Fitting an antibody to a glutamate-rich surface

A charged protein surface is an awkward thing to bind. Its side chains are comfortable in water, and a binder that covers them has to replace that water with well-placed hydrogen bonds, opposite charges or a close fit. The site here, on a DUF1805 domain-containing protein from a Candidatus Bathyarchaeota archaeon, poses just this problem. It is a largely helical patch where glutamates mingle with lysines and a few nonpolar residues.

The binder is an antibody Fv, numbered sequentially along its heavy and light chains. Each candidate makes one substitution in the running best, which at first is the starting design. All structures and all verdicts on binding come from computation, not measurement.

The target sequence is: MFEIDKFHIKGKSFQGVKVTLPDLPPLILIKGDRGFVMCGYLNLEVAEKLEATAAIVSGVNNFDDVLNAKIKSATTKANELGLEPGKVVKEVIENLNY

The starting antibody is: VH: EVKLVESGGGLVKLGGSLKLSCAASGFTISDYSMSWVRQTPEKRLELVAAIFRIEGRTYYPDTVKGLFTISRDNAKNTLYLQMSRLKSEDTALYYCTRNAKIGTFKRAIEYWGQGTSVTVSS VL: DIVLTQSTSSLSASLGDRVTITCRASQDIIKYLSWYQQRPDGTVKLLIYYASSLQSGVPSRFSGSGSGTDYSLTITNLEQEDIATYFCQQGLVYPRYTFGGGTKLEIK

Computed backbone of the complex, before any changes:
Amino acid sequence: MFEIDKFHIKGKSFQGVKVTLPDLPPLILIKGDRGFVMCGYLNLEVAEKLEATAAIVSGVNNFDDVLNAKIKSATTKANELGLEPGKVVKEVIENLNY
Amino acid sequence: EVKLVESGGGLVKLGGSLKLSCAASGFTISDYSMSWVRQTPEKRLELVAAIFRIEGRTYYPDTVKGLFTISRDNAKNTLYLQMSRLKSEDTALYYCTRNAKIGTFKRAIEYWGQGTSVTVSS
Amino acid sequence: DIVLTQSTSSLSASLGDRVTITCRASQDIIKYLSWYQQRPDGTVKLLIYYASSLQSGVPSRFSGSGSGTDYSLTITNLEQEDIATYFCQQGLVYPRYTFGGGTKLEIK
């Protein structure tokens, strides 16, 4: 199953994508204009090499889980925007938009 | 050749102010995040300020937040640390540092200056 | 917030020896661990980044290893210029680095 949704957080628009996987946690992310927050399937080393603005959350099954999760790890570009380990996604995700 | 040369250290009284300078050559300072790292008399290293490439953002640990200000003058290729209301625990050797580029897996300080000494006396 | 512990503050070794310096983190730092050499004159140089990657221009007798919370720096064939203090540094949150307390290496 594919699920695509839109959110407004502090007046800024974000898009979520969720893909149900066989016998596994879903592939799930929320993106803004200049970066995204994704489940633990994200390869942080690849994201860093590509200079992505990306943060990882784990233990998430839906978009509300992602928004309420604490960031586990993030690329250096995401750190520059205040997305860093221990921060709650919904409190900092506005920085992924201009 | 990358070079970082600190200056402006010295003896200063409790509650005083001091502005450190770091002249950079061999690179453009606006292309990198840069930091000030101090070494206490007990030889402990502590980051006290960082300035990001993006949107003039800065970071300070709680120990110096509101007391220290990092800045840079891109025309002079110079990094600064303004220190205010100095305490005895601010006595240290202050290093200017350039962080490694983003995307290199080097979450590390690639270049260090020689340091400038600050002594806060009562 | 992330505390790095270098359990040995000082050690002595002979020229030609192999030494290992350890660094333990208070939480998993996913290999974002670097090693620095501070010479007696105060000069500081990056040796190792990302736990085991050798910085350009650093002799191959320096090596790093580790993962999770436990990391080490190994120096083989000790030379006189290796008299220095060695610091570990974590980079889990760029650029909010914290450092170990240092290990002073002396050569007999």

Does heavy G103K improve affinity for the target? No, predicted affinity drops sharply. The glycine, in heavy CDR3, hydrogen bonds through its backbone to target E48, and with lysine there the antibody has no reliable modelled pose. A positive charge near glutamates sounds attractive, but the loop may need glycine's small size or flexibility.

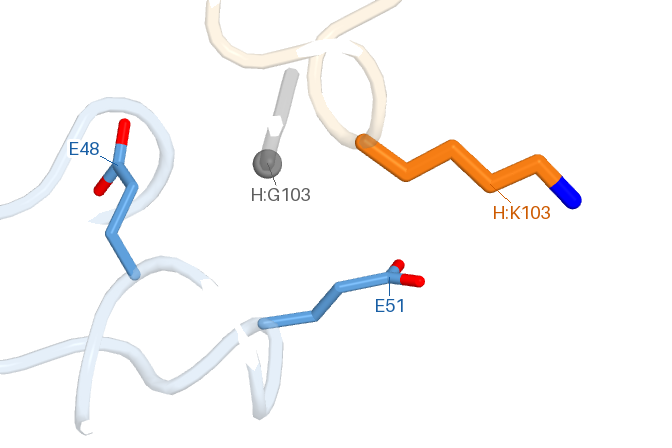
Heavy G103K beside target E48 and E51, with the old side chain in gray, the new one in orange and target residues in blue. The close-ups each come from a single predicted structure, whose polar contacts are dashed; some don't hold up in repeat predictions, and the text doesn't count them.

Relative to the running best, is light Y94K a tighter or a looser binder? Much looser, by prediction. This tyrosine in light CDR3 lies against target T76, N79 and E80, and its backbone hydrogen bonds to N79. The lysine version cannot be placed with confidence. A thin, charged chain is probably a poor replacement for a broad ring.

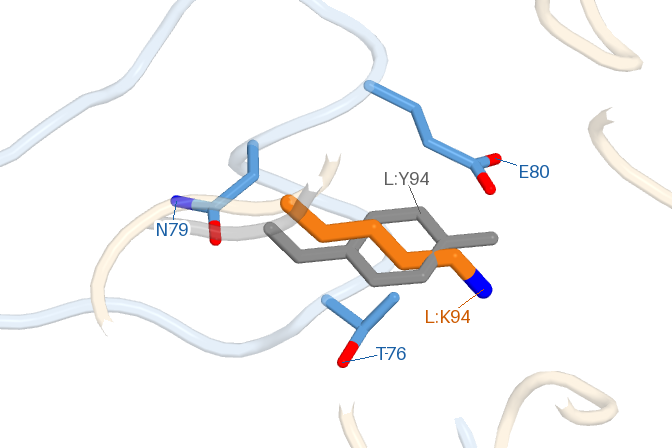
Light Y94K with target T76, N79 and E80.

Does light I30V retain, exceed or fall short of the binding of the running best? It is predicted to retain it. The isoleucine in light CDR1 only grazes target L44 and S73, and the shorter valine makes no lasting contact. Little seems to be at stake, and the starting design stays in place.

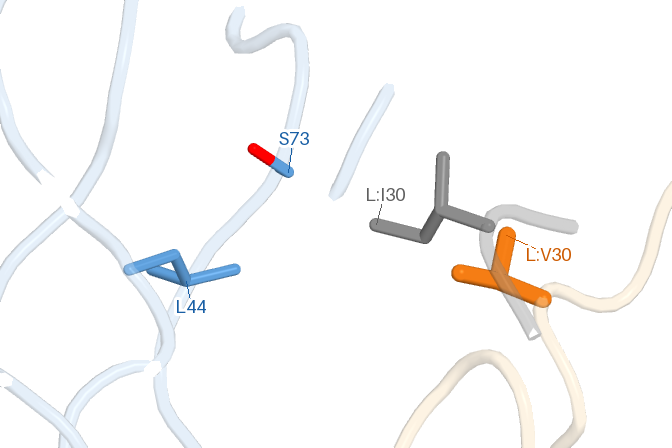
Light I30V near target L44 and S73.

Can light L92F raise affinity? Yes, computed affinity improves. Leucine at this light CDR3 position just brushes target N79, whereas phenylalanine rests on target P85. Heavy R107 also gains a hydrogen bond to N79. Aromatic rings pack well against proline, which plausibly explains the gain. This candidate becomes the running best.

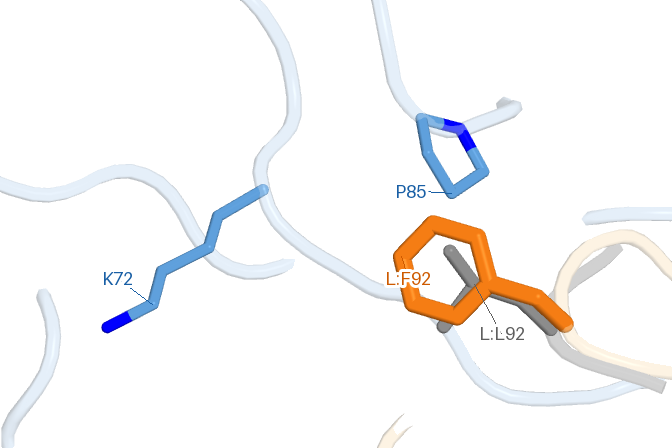
Light L92F with target K72 and P85.

Is light Y94L tighter or looser than the running best? Looser, in the prediction. Leucine still touches target T76 and N79 but gives up the tyrosine's packing on E80 and the backbone hydrogen bond to N79. Heavy I54 also leaves E80, although heavy S33 gains a hydrogen bond to it. Nonpolar bulk alone seems insufficient, so tyrosine stays.

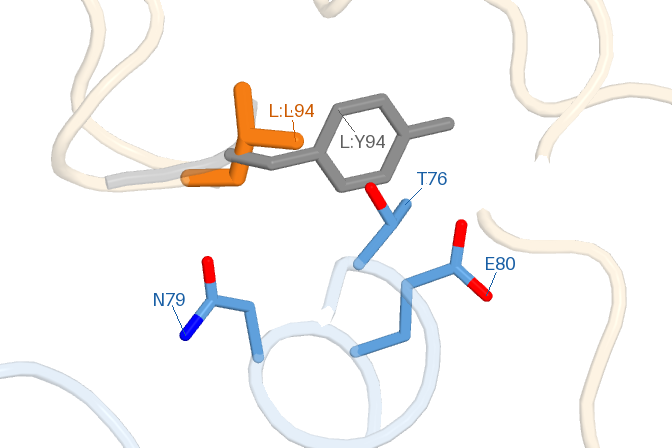
Light Y94L against target T76, N79 and E80.

Does heavy F105V match, exceed or fall short of the running best? It exceeds it in predicted binding. The phenylalanine in heavy CDR3 spreads over target E45, E48 and K49, while valine touches only E48. Light Y32 now packs on target L44, but heavy R107 loses its hydrogen bond to N79 and light Y94 its packing on E80.

The contacts alone do not make this an obvious gain. Perhaps the large ring shields charged groups from water without compensating them, and valine lets the antibody settle more comfortably. The substitution joins light L92F in the running best.

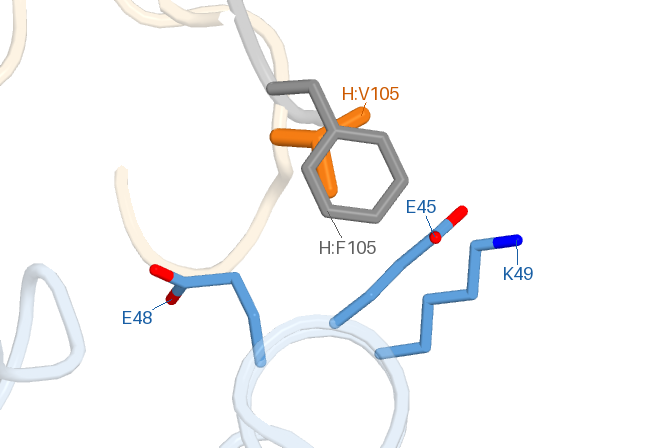
Heavy F105V beside target E45, E48 and K49.

Does light F92V improve affinity? No, predicted affinity drops. In the running best the phenylalanine covers both target S73 and P85, and valine is left with a glancing contact to N79. Light R96 is no longer near the like charge of target K87, but any relief apparently fails to repay the lost packing.

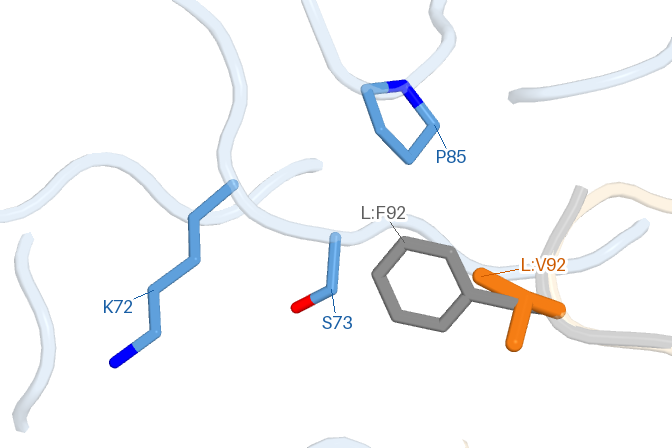
Light F92V with target K72, S73 and P85.

Is light F92L, a return to the original residue, tighter or looser? It is modelled as looser. Leucine only skims target N79 and P85 in place of the ring's packing on S73 and P85, and light R96 again parts from target K87. Both aliphatic residues trail phenylalanine, suggesting that the ring's reach and flat face matter. Phenylalanine stays.

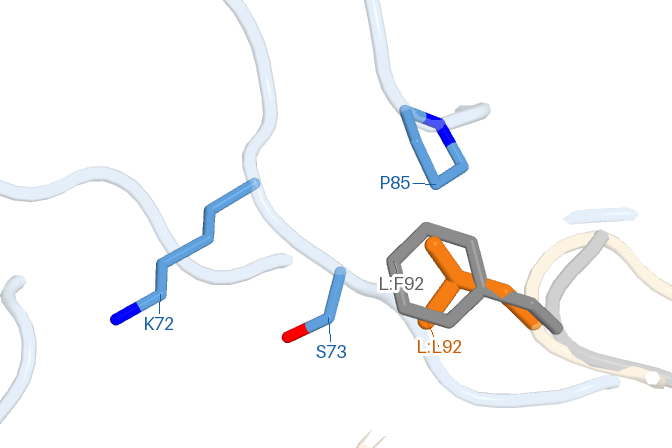
Light F92L with target K72, S73 and P85.

How does light R96F compare with the running best? Its predicted binding falls short. The arginine in light CDR3 forms a salt bridge with target E84, while sitting close to the positive target K87. Phenylalanine removes that possible repulsion and packs on E84, but it cannot pair with the charge, and light V93 loses its own contact with E84. The salt bridge appears to be worth its awkward neighbor.

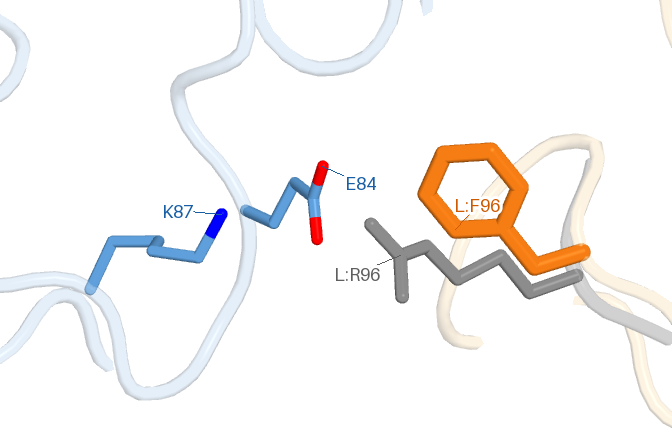
Light R96F near target E84 and K87.

Does heavy G103K improve affinity now that light F92 and heavy V105 are present? No, computed affinity drops, though less steeply than before. Here the glycine backbone hydrogen bonds to target T76, and lysine exchanges that for packing on E51, without a salt bridge.

The surroundings shift too. Heavy E55 gains a salt bridge to target R34, heavy R107 trades packing on T76 for a hydrogen bond, and light Y32 trades packing on L44 for a hydrogen bond to E48. Light Y50 loses its hydrogen bond to target E45. Both lysine candidates fit the idea that a long side chain disturbs how this loop sits, and glycine is kept.

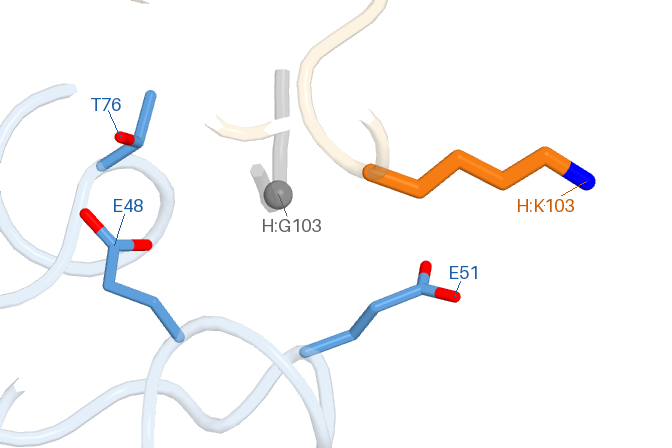
Heavy G103K with target E48, E51 and T76.

Is light R96N a tighter or a looser binder than the running best? Far looser, according to the prediction. Asparagine is short and neutral, and the salt bridge to target E84 goes with no stable contact to replace it. Farther away, heavy R53 loses its salt bridge to target E80, and heavy I102 comes off T76 and E80.

New polar contacts from heavy E55, heavy G103 and light Y94, to target R34, E48 and E80 respectively, do not rescue it. Taken with the phenylalanine result, this suggests that the position needs both reach and positive charge.

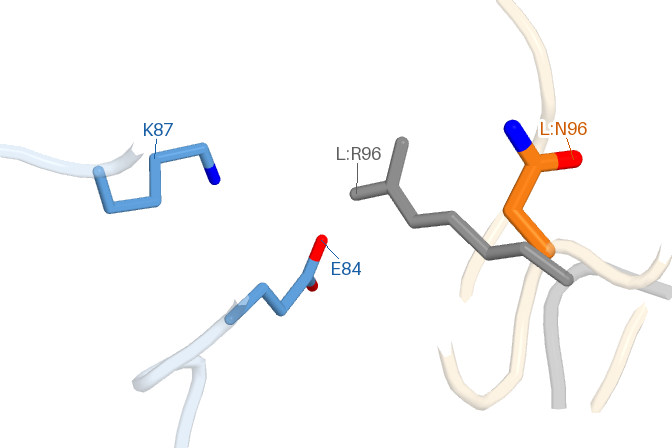
Light R96N near target E84 and K87.

Does heavy R107Y hold on to the binding of the running best, exceed it or fall short? It is predicted to fall far short. The arginine in heavy CDR3 forms a salt bridge with target E48, hydrogen bonds to the backbone of A74 and lies against T76. With tyrosine, no dependable pose emerges. A rigid, neutral ring presumably cannot imitate a flexible chain whose charged tip donates hydrogen bonds in several directions.

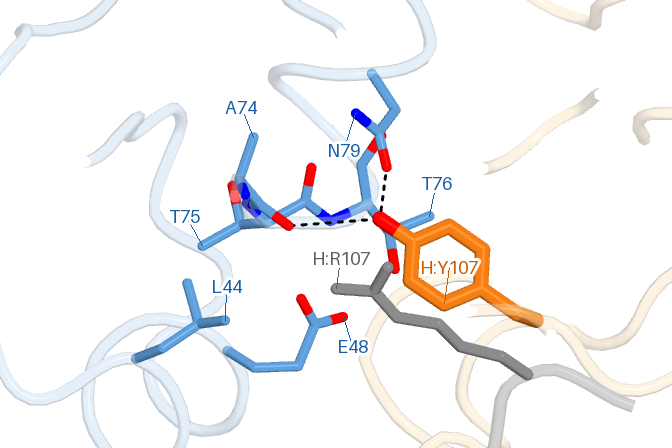
Heavy R107Y among target L44, E48, A74, T75, T76 and N79.

Does light P95S improve affinity? Yes, predicted affinity rises. The proline in light CDR3 has no persistent contact with the target, whereas serine packs on target N79 and hydrogen bonds to E84. Heavy S33 gains a hydrogen bond to target E80, heavy I54 packs on K77, and heavy E55 pairs with R34.

In exchange, heavy I102 leaves target E80, heavy G103 loses its backbone bond to T76, and light Y50 comes off E45. A small hydrogen bond donor suits a neighboring glutamate, and removing proline may also let the loop adjust. Serine is carried into the running best.

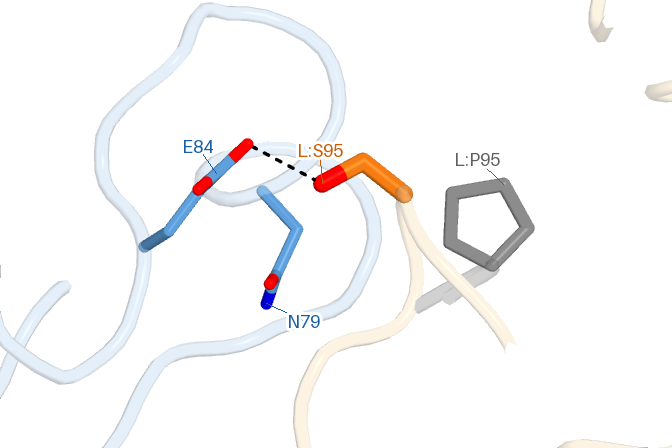
Light P95S beside target N79 and E84.

Is light Y97F tighter or looser than the running best? Tighter, as computed. Neither residue at this light CDR3 position makes sustained contact with the target, so the contacts do not explain the result. Removing the hydroxyl might change how the loop is supported, but that is a guess. The running best takes on this substitution too.

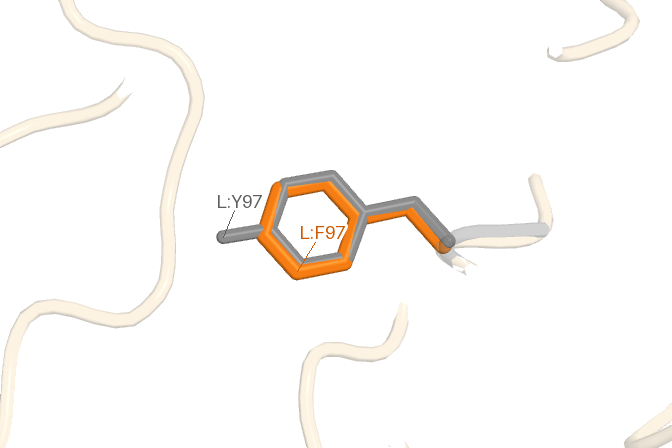
Light Y97F, with no target residue close enough to be drawn.

Does light Y94H retain, exceed or fall short of the running best's binding? It falls short in the prediction. Histidine preserves the tyrosine's packing on target T76, N79 and E80 and the backbone hydrogen bond to N79. It even adds a hydrogen bond to E80, while heavy R107 regains a salt bridge to target E48.

These contacts do not account for the drop. Since lysine and leucine also do worse, the breadth of tyrosine's ring may matter more than an extra polar bond, and tyrosine stays.

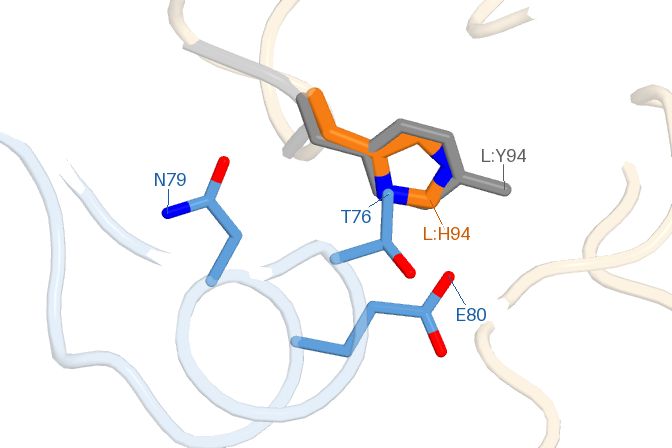
Light Y94H against target T76, N79 and E80.

Does light I30M improve affinity? No, predicted affinity holds about steady. Methionine, like isoleucine, makes only slight contact with target L44 and S73. Heavy I54 picks up packing on target E80 and light R96 on E84, with no clear benefit. As with valine, this peripheral position seems tolerant, and isoleucine is kept.

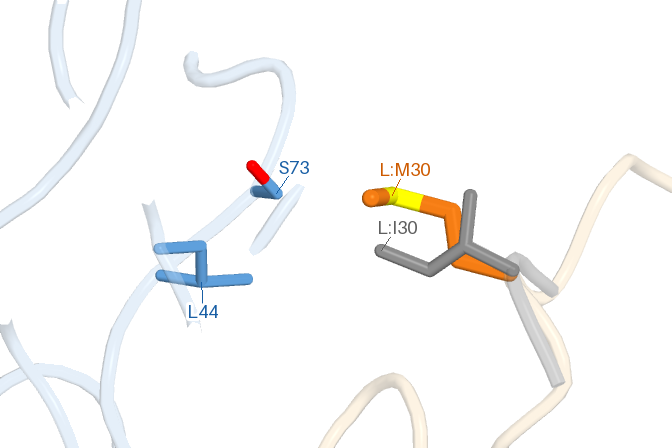
Light I30M near target L44 and S73.

The best design overall carries heavy F105V with light L92F, P95S and Y97F. It is predicted to bind far better than the starting antibody, with a confidently modelled interface.

Its sequence is: VH: EVKLVESGGGLVKLGGSLKLSCAASGFTISDYSMSWVRQTPEKRLELVAAIFRIEGRTYYPDTVKGLFTISRDNAKNTLYLQMSRLKSEDTALYYCTRNAKIGTVKRAIEYWGQGTSVTVSS VL: DIVLTQSTSSLSASLGDRVTITCRASQDIIKYLSWYQQRPDGTVKLLIYYASSLQSGVPSRFSGSGSGTDYSLTITNLEQEDIATYFCQQGFVYSRFTFGGGTKLEIK

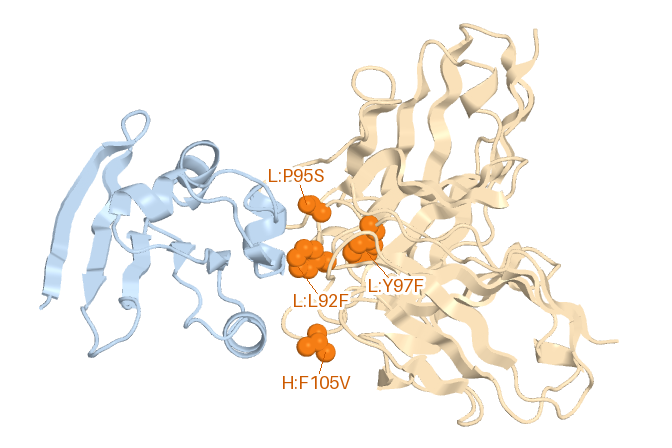
The whole final complex, with the target in pale blue, the binder in pale orange and the side chains that differ from the start as orange spheres.

For this target, the predictions favor a closely fitted light CDR3. That means an aromatic ring at light 92 over target S73 and P85, tyrosine at light 94 across T76, N79 and E80, and serine and arginine at light 95 and 96 to engage E84. Phenylalanine is preferred to tyrosine at light 97 for reasons that remain unclear, while light 30 accepts each of the nonpolar residues tried.

On the heavy chain, they favor glycine at 103, a compact valine at 105 and arginine at 107, which reaches the backbone of target A74 and packs on T76. Heavy S33, F52, R53 and R57 surround target E80, and heavy E55 pairs with R34, although none of these is tested by substitution.

The predictions argue against replacing light R96 or heavy R107 with neutral residues, shrinking the rings at light 92 and 94, or restoring the large ring at heavy 105. They also discourage adding lysine at heavy 103 or light 94 merely because glutamates are nearby. On this surface, a positive charge seems to help only where its side chain fits and can reach a partner.